Student: The target is the minor tail protein from unclassified Caudoviricetes: MEIKIDVQPANVTKTADRLLEGDAVIWEGNLAVLVEAGFPAFKPDHVDMTLVVYTANGSARVNPIVDRKQEFMTVRMEAR

The starting nanobody, numbered sequentially, is: QVQLVETGGGLVQAGGSLRLSCAASGNTFSRLNMGWYRQAPGKQRELVAAINSAGRAEYADSVQGRFTISRDNAKNAVYLQMNSLTPEDTAVYFCNARKYRLPIGEPPEEYWGQGTQVTVSS

In silico complex, binder last:
């Protein structure tokens, strides 16, 4: 049996400062999952994120620094 | 619970170098954001350098290019290499660790070492 993951918009955005570990979002057109976050040392209005981004070629960790109020489209991941 | 112990402080002449070490206890070190702060007599404690769990370093303008923060997750240690020291670098240096909670607006867990004195003579 092959498991497929459906990705659908949750019709909800969250700002960066409201995301939880394990939340799934769209990052630069790809599915990404938030693994952890913190504050940059000298940019108090930003969030330092660790995302695992999934592409056709596999996955990669990225560490973007974003405004704490930057909005992310959340998605639902459903197994079939 | 994390405990932090600094070592490596001392007296050094201006222009010299010193390497501080901070040993951390506990088995969550790789998830901690680490930093070095300093406090000179009569002044507020200030952030000098920070290194996040992914290894990205940031520096105060006053030390950029002279100080290097690094971490060794296998040894549960963080280091501060201080080069080209001047008397203005004289302070007690403190190791700091933070573990952020999500959502990020929650207060982080925060831990401090006891401090180590660095004195730079002219």
């Amino acid at each position: 049996m092959e498991i497929k993951i459906d990705v659908q918009p949750a019709n909800v955005t969250k700002t960066a400062d409201r995301l939880l570990e394990g939340d799934a979002v769209i990052w630069e057109g790809n599915l990404a999952v938030l693994v952890e976050a913190g504050f940059p040392a000298f940019k108090p209005d930003h969030v330092d994120m660790t995302l695992v981004v999934y592409t056709a070629n596999g996955s990669a960790r990225v560490n973007p620094i974003v405004d704490r109020k930057q909005e992310f489209m959340t998605v639902r991941m459903e197994a079939r | 619970q994390v405990q932090l112990v600094e070592t490596g402080g001392g007296l050094v002449q201006a222009g010299g170098s010193l390497r501080l070490s901070c040993a951390a206890s506990g088995n969550t070190f790789s998830r901690l954001n680490m930093g070095w702060y300093r406090q000179a007599p009569g002044k507020q404690r200030e952030l000098v350098a920070a290194i996040n769990s992914a290894g990205r370093a940031e520096y105060a303008d006053s030390v950029q290019g002279r100080f290097t923060i690094s971490r060794d997750n296998a040894k549960n240690a963080v280091y501060l290499q201080m080069n080209s020291l001047t008397p203005e670098d004289t302070a007690v240096y403190f190791c700091n660790a933070r573990k952020y909670r999500l959502p990020i607006g929650e207060p982080p867990e925060e831990y401090w070492g006891q401090g180590t004195q660095v004195t730079v003579s002219s």

Tutor: All the structures and binding outcomes here are computed, and none is measured.

Student: What does N33Y do? The binder's N33, in CDR1, only grazes target G38.

Tutor: It comes out ahead in the prediction and becomes the incumbent. Y33 hydrogen-bonds to the backbone of target G38 and packs against G38 and D48. The longer side chain probably bridges a gap that asparagine leaves open.

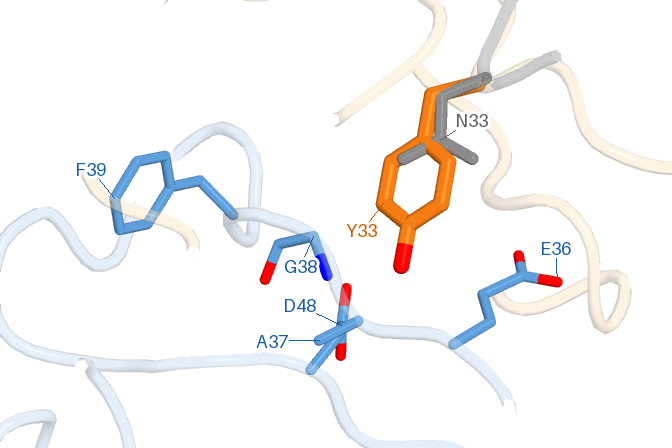
N33Y beside target G38, F39 and D48, with the old side chain gray, the new one orange and target residues blue. In every panel, a dashed line is a polar contact in that particular model; the description keeps to bonds found in a majority of the models.

Student: And Y33L, replacing the tyrosine that meets target G38 and D48?

Tutor: The calculation strongly disfavors it. L33 merely brushes target F39. Leucine is shorter and has no hydroxyl, so it likely brings a greasy group to a polar spot without replacing tyrosine's contacts.

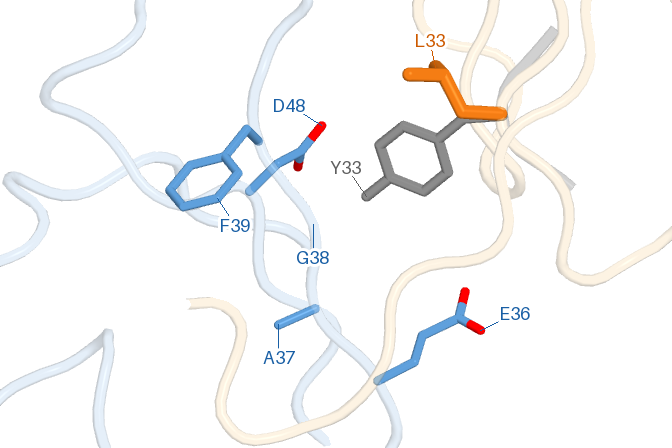
Y33L with target G38, F39 and D48.

Student: In CDR3, P103 rests against target R18 and L20. How does P103K fare?

Tutor: Predicted affinity is much lower. K103 keeps L20 but loses R18, and the binder's L102 slips off target L20 and L34. Proline may hold the loop in shape, whereas lysine is flexible and brings positive charge near an arginine.

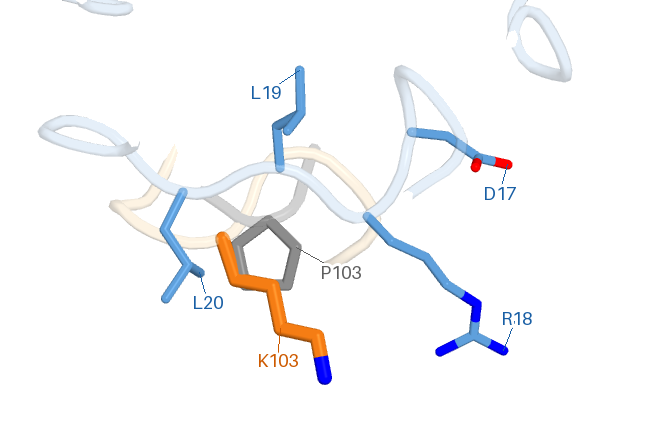
P103K with target D17, R18, L19 and L20.

Student: What about G105T? That CDR3 glycine hardly reaches target D17.

Tutor: This replacement is expected to help, and it joins Y33 in the incumbent. T105 packs against D17, the binder's I104 gains a backbone-to-backbone hydrogen bond with D17, and Y33 gains a hydrogen bond to target D48. Threonine restricts the backbone more than glycine does, which may settle the loop against the target.

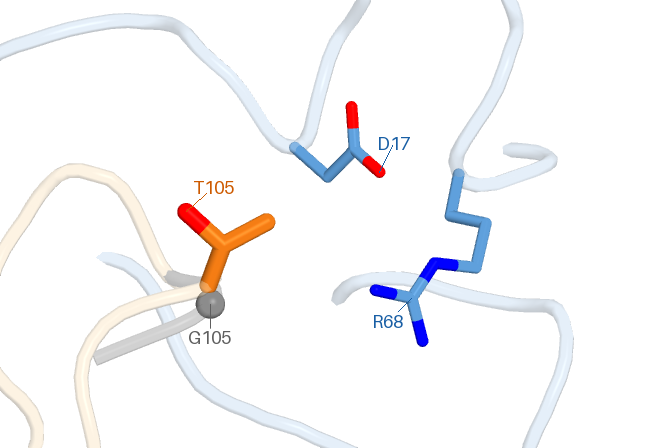
G105T with target D17 and R68.

Student: Y100, also in CDR3, lies against target G38 and F39. What happens with Y100R?

Tutor: It underperforms badly in silico. R100 only skims target A37, G38 and F39, and the binder's L102 loses target L34 and E36. A flat ring probably covers this uncharged surface better than a flexible, charged chain.

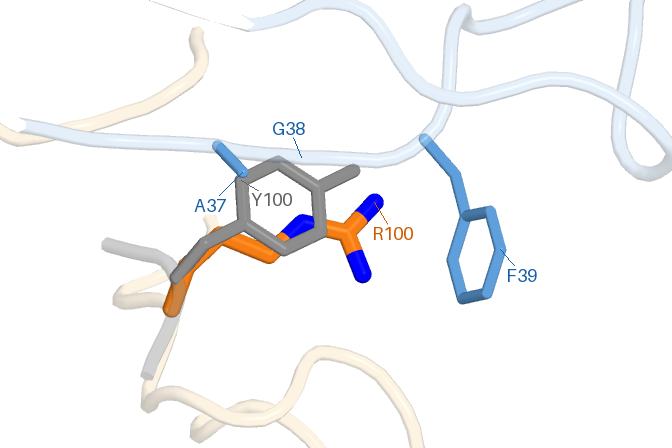
Y100R with target A37, G38 and F39.

Student: And Y59I, where the CDR2 tyrosine has just a glancing contact with target F42?

Tutor: The prediction is about level, so the incumbent stays. I59 is equally marginal against F42, suggesting that this side chain contributes little. Y33 loses its hydrogen bond to target D48 without evident cost.

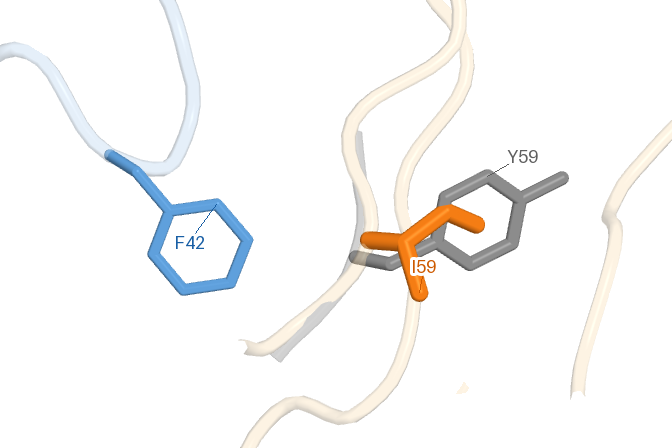
Y59I with target F42.

Student: What of Y33S+I104P? Y33 engages target G38 and D48, while I104 bonds to the D17 backbone and packs against D17, A37, G38 and F39.

Tutor: The pair falls far behind in the prediction. No reliable bound arrangement emerges, so there are no new contacts to read. Serine gives up the ring, and proline lacks an amide hydrogen and could distort the backbone pairing with D17. This variant alone cannot divide the blame.

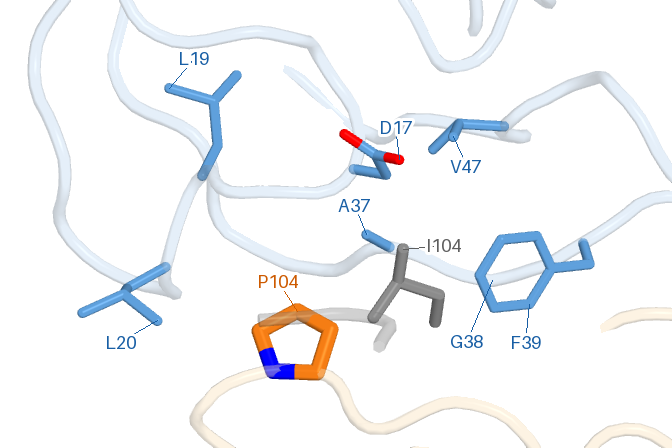
I104P, from Y33S+I104P, with target D17, A37, G38 and F39.

Student: S53 in CDR2 hydrogen-bonds to target E36. Does S53N matter?

Tutor: The calculation has no real preference, and serine stays. N53 bonds to target E36 and T50, but the binder's R31 loses a salt bridge with target E21 and a hydrogen bond to the V35 backbone. The gains and losses may cancel.

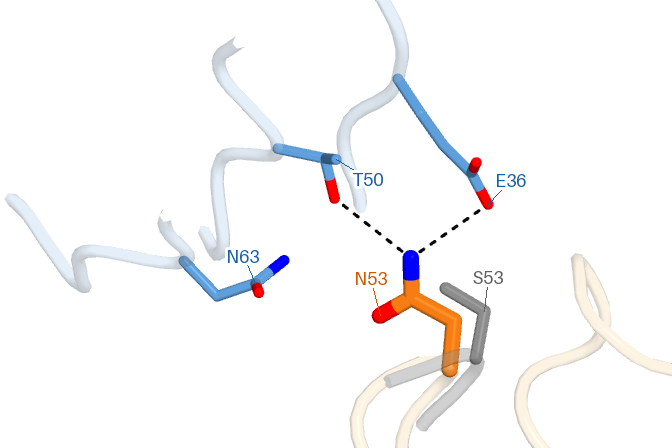
S53N with target E36, T50 and N63.

Student: How about Y100W+I104L? Both old residues touch target G38 and F39, and I104 also meets D17 and A37.

Tutor: The pair outperforms the incumbent in silico and is carried forward. W100 still covers G38 and F39. L104 keeps isoleucine's contacts and extends to target V47, while T105 now packs against target R18. The binder's L102 lets go of target L34 and E36, as it does with Y100R, so that loss need not be decisive. A broader ring and a differently branched side chain may fit this nonpolar patch better, but neither replacement can be credited separately.

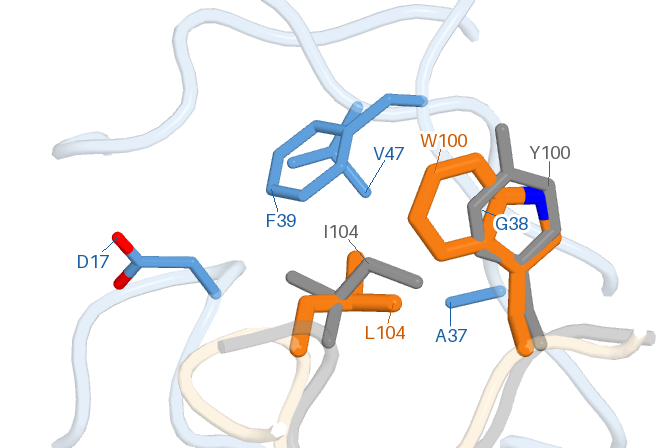
Y100W+I104L with target D17, A37, G38, F39 and V47.

Student: What does Y33K+R56Y do? Y33 bonds to target G38 and D48, and R56, in CDR2, forms a salt bridge with D48 and leans on I65.

Tutor: Together they are expected to hurt. K33 bonds to the backbone of target F39, while Y56 bonds to target K43 and keeps I65. Neither engages D48, and leaving that carboxylate with fewer partners is a plausible cost of the pair.

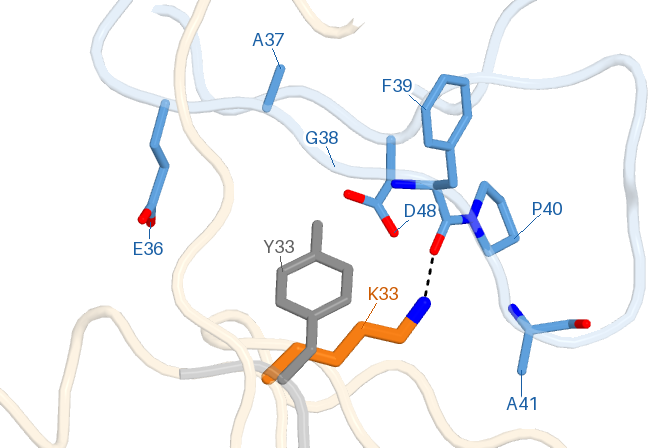
Y33K, from Y33K+R56Y, with target G38, F39 and D48.

Student: And Y59S, at the tyrosine that grazes target F42?

Tutor: Predicted affinity is essentially unchanged, and tyrosine is kept. S59 also makes only faint contact with F42. Aromatic, branched and small polar side chains all fare alike, as might be expected at the rim of an interface.

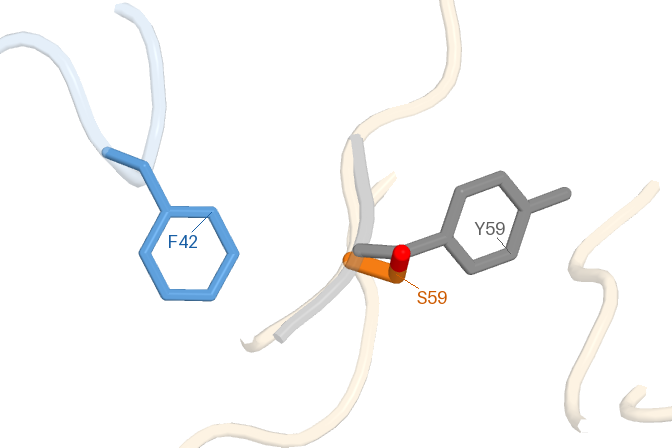
Y59S with target F42.

Student: Suppose S53N is made in the present incumbent, where serine still bonds to target E36?

Tutor: It comes out even in the prediction and is not adopted. Here N53 bonds to target T50 instead, and the binder's R31 forms a salt bridge with E36. The polar partners seem able to rearrange with little net effect.

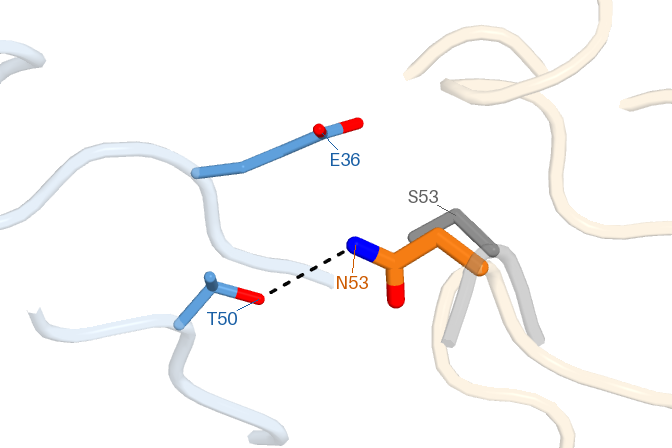
S53N with target E36 and T50.

Student: What about L102I+L104E? L102 sits on target L20, E21 and A37, and L104 spans D17, A37, G38, F39 and V47.

Tutor: This variant is heavily disfavored by the calculation, which finds no dependable way for it to dock. Glutamate would put negative charge on a nonpolar patch beside target D17, making it the likelier culprit, but isoleucine's different branching could also matter.

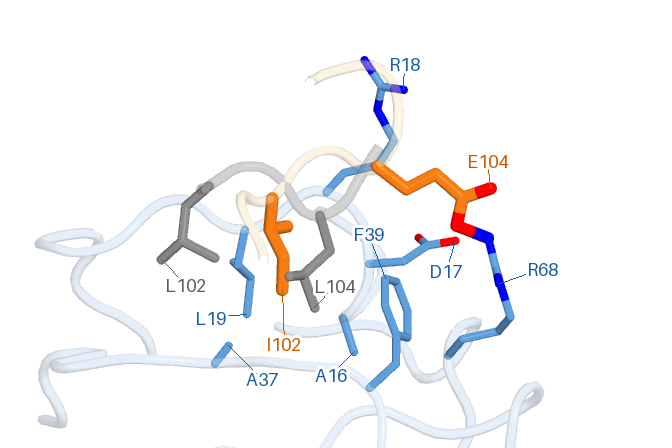
L102I+L104E with target D17, R18, A37 and F39.

Student: E58 in CDR2 packs against target P40, A41 and F42 and bonds to the backbone of A41 and F42. What comes of E58R?

Tutor: It is expected neither to help nor to hurt, so glutamate remains. R58 packs against target A41, F42 and K43, but loses the hydrogen bonds and sits near K43's like charge. The contacts do not explain why this costs so little.

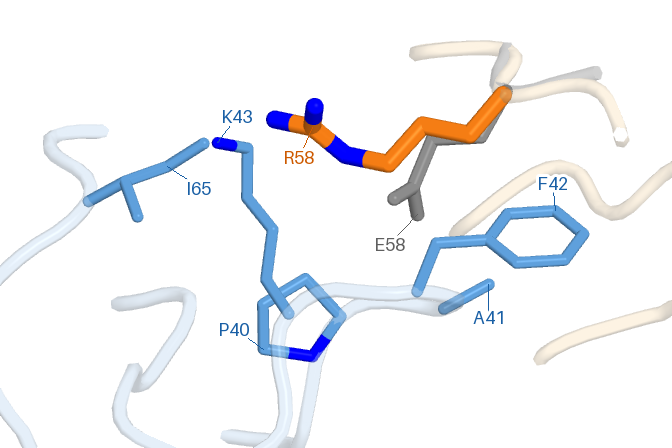
E58R with target P40, A41, F42 and K43.

Student: And L104R, at the leucine lying across target D17, A37, G38, F39 and V47?

Tutor: Predicted affinity drops sharply. R104 keeps the backbone bond to D17 and adds a hydrogen bond to the A37 backbone, but no longer packs against G38, F39 or V47. Nonpolar coverage seems to be worth more here than an extra polar contact.

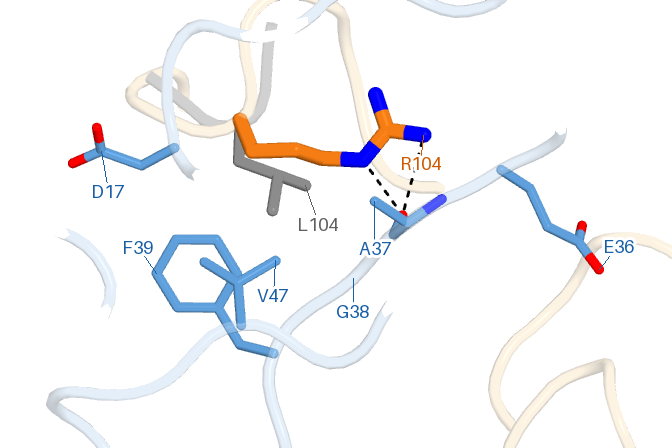
L104R with target D17, A37, G38, F39 and V47.

Student: The binder's A50, in CDR2, scarcely meets target A41. How does A50T do?

Tutor: It performs much like the incumbent in silico and is set aside. The new threonine packs against A41, while the binder's framework L47 loses that same partner. One contact apparently substitutes for another.

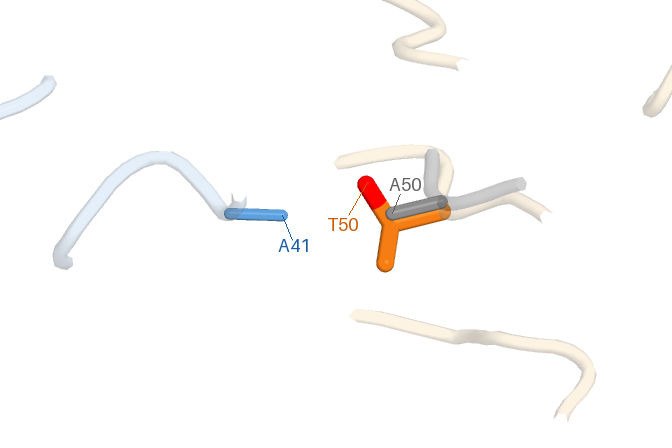
A50T with target A41.

Student: What about Y33S+W100Y? Y33 holds target G38 and D48, and W100 covers G38 and F39.

Tutor: The prediction is roughly a tie, so the incumbent stands. S33 makes no consistent contact, while Y100 packs against G38 and F39 and bonds to the F39 backbone. That bond may offset the loss, though the contacts do not settle it. Y33 is thus dispensable in this setting, which casts more suspicion on proline in Y33S+I104P.

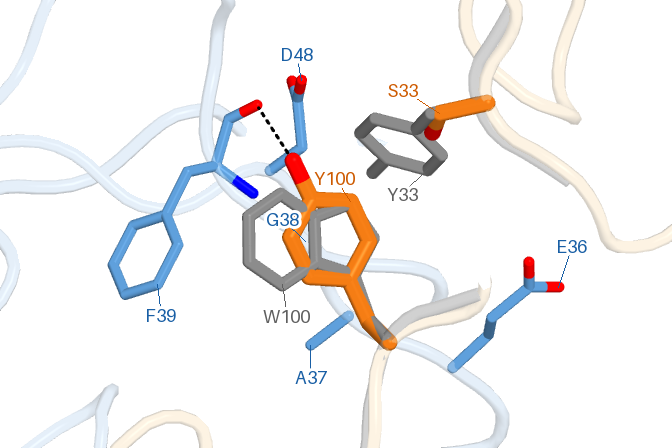
Y33S+W100Y with target G38, F39 and D48.

Student: Which design is best overall?

Tutor: The one carrying N33Y+Y100W+I104L+G105T, which comes out far ahead of the start in the prediction and has a confidently modelled interface: QVQLVETGGGLVQAGGSLRLSCAASGNTFSRLYMGWYRQAPGKQRELVAAINSAGRAEYADSVQGRFTISRDNAKNAVYLQMNSLTPEDTAVYFCNARKWRLPLTEPPEEYWGQGTQVTVSS

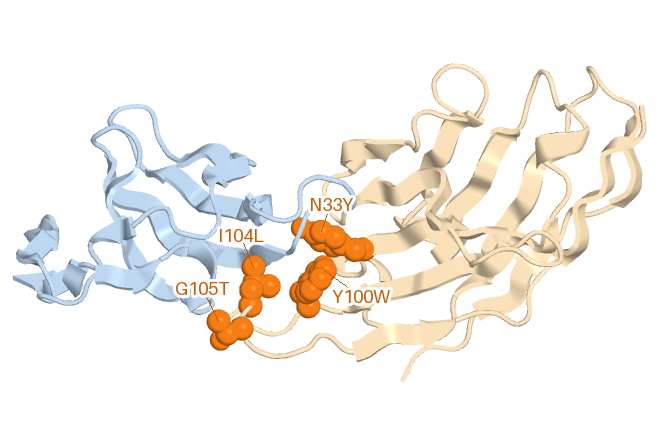
The final complex, with the target pale blue, the binder pale orange and side chains that differ from the start as orange spheres.

Student: So what does this target want from a binder?

Tutor: The predictions favor a CDR3 that covers the target's A37, G38, F39 and V47 patch, with an aromatic ring at binder position 100 and leucine or isoleucine at 104. They favor P103 against target R18 and L20, and threonine over glycine at 105, where the loop's backbone pairs with target D17. L102 adds nonpolar packing on target L20 and A37, though it is never replaced alone.

Around target D48, the favored design offers polar partners in the binder's Y33, N52 and R56. Tyrosine at 33 is preferred to asparagine or leucine, although serine is tolerated alongside Y100. Binder L47, E58 and A60 pack around target F42, and positions 50, 53, 58 and 59 accept the replacements tried without predicted gain.

The calculations argue against arginine at 100 or 104, lysine at 103 and leucine at 33. On the less certain evidence of paired replacements, they also discourage proline or glutamate at 104 and giving up Y33 and R56 together.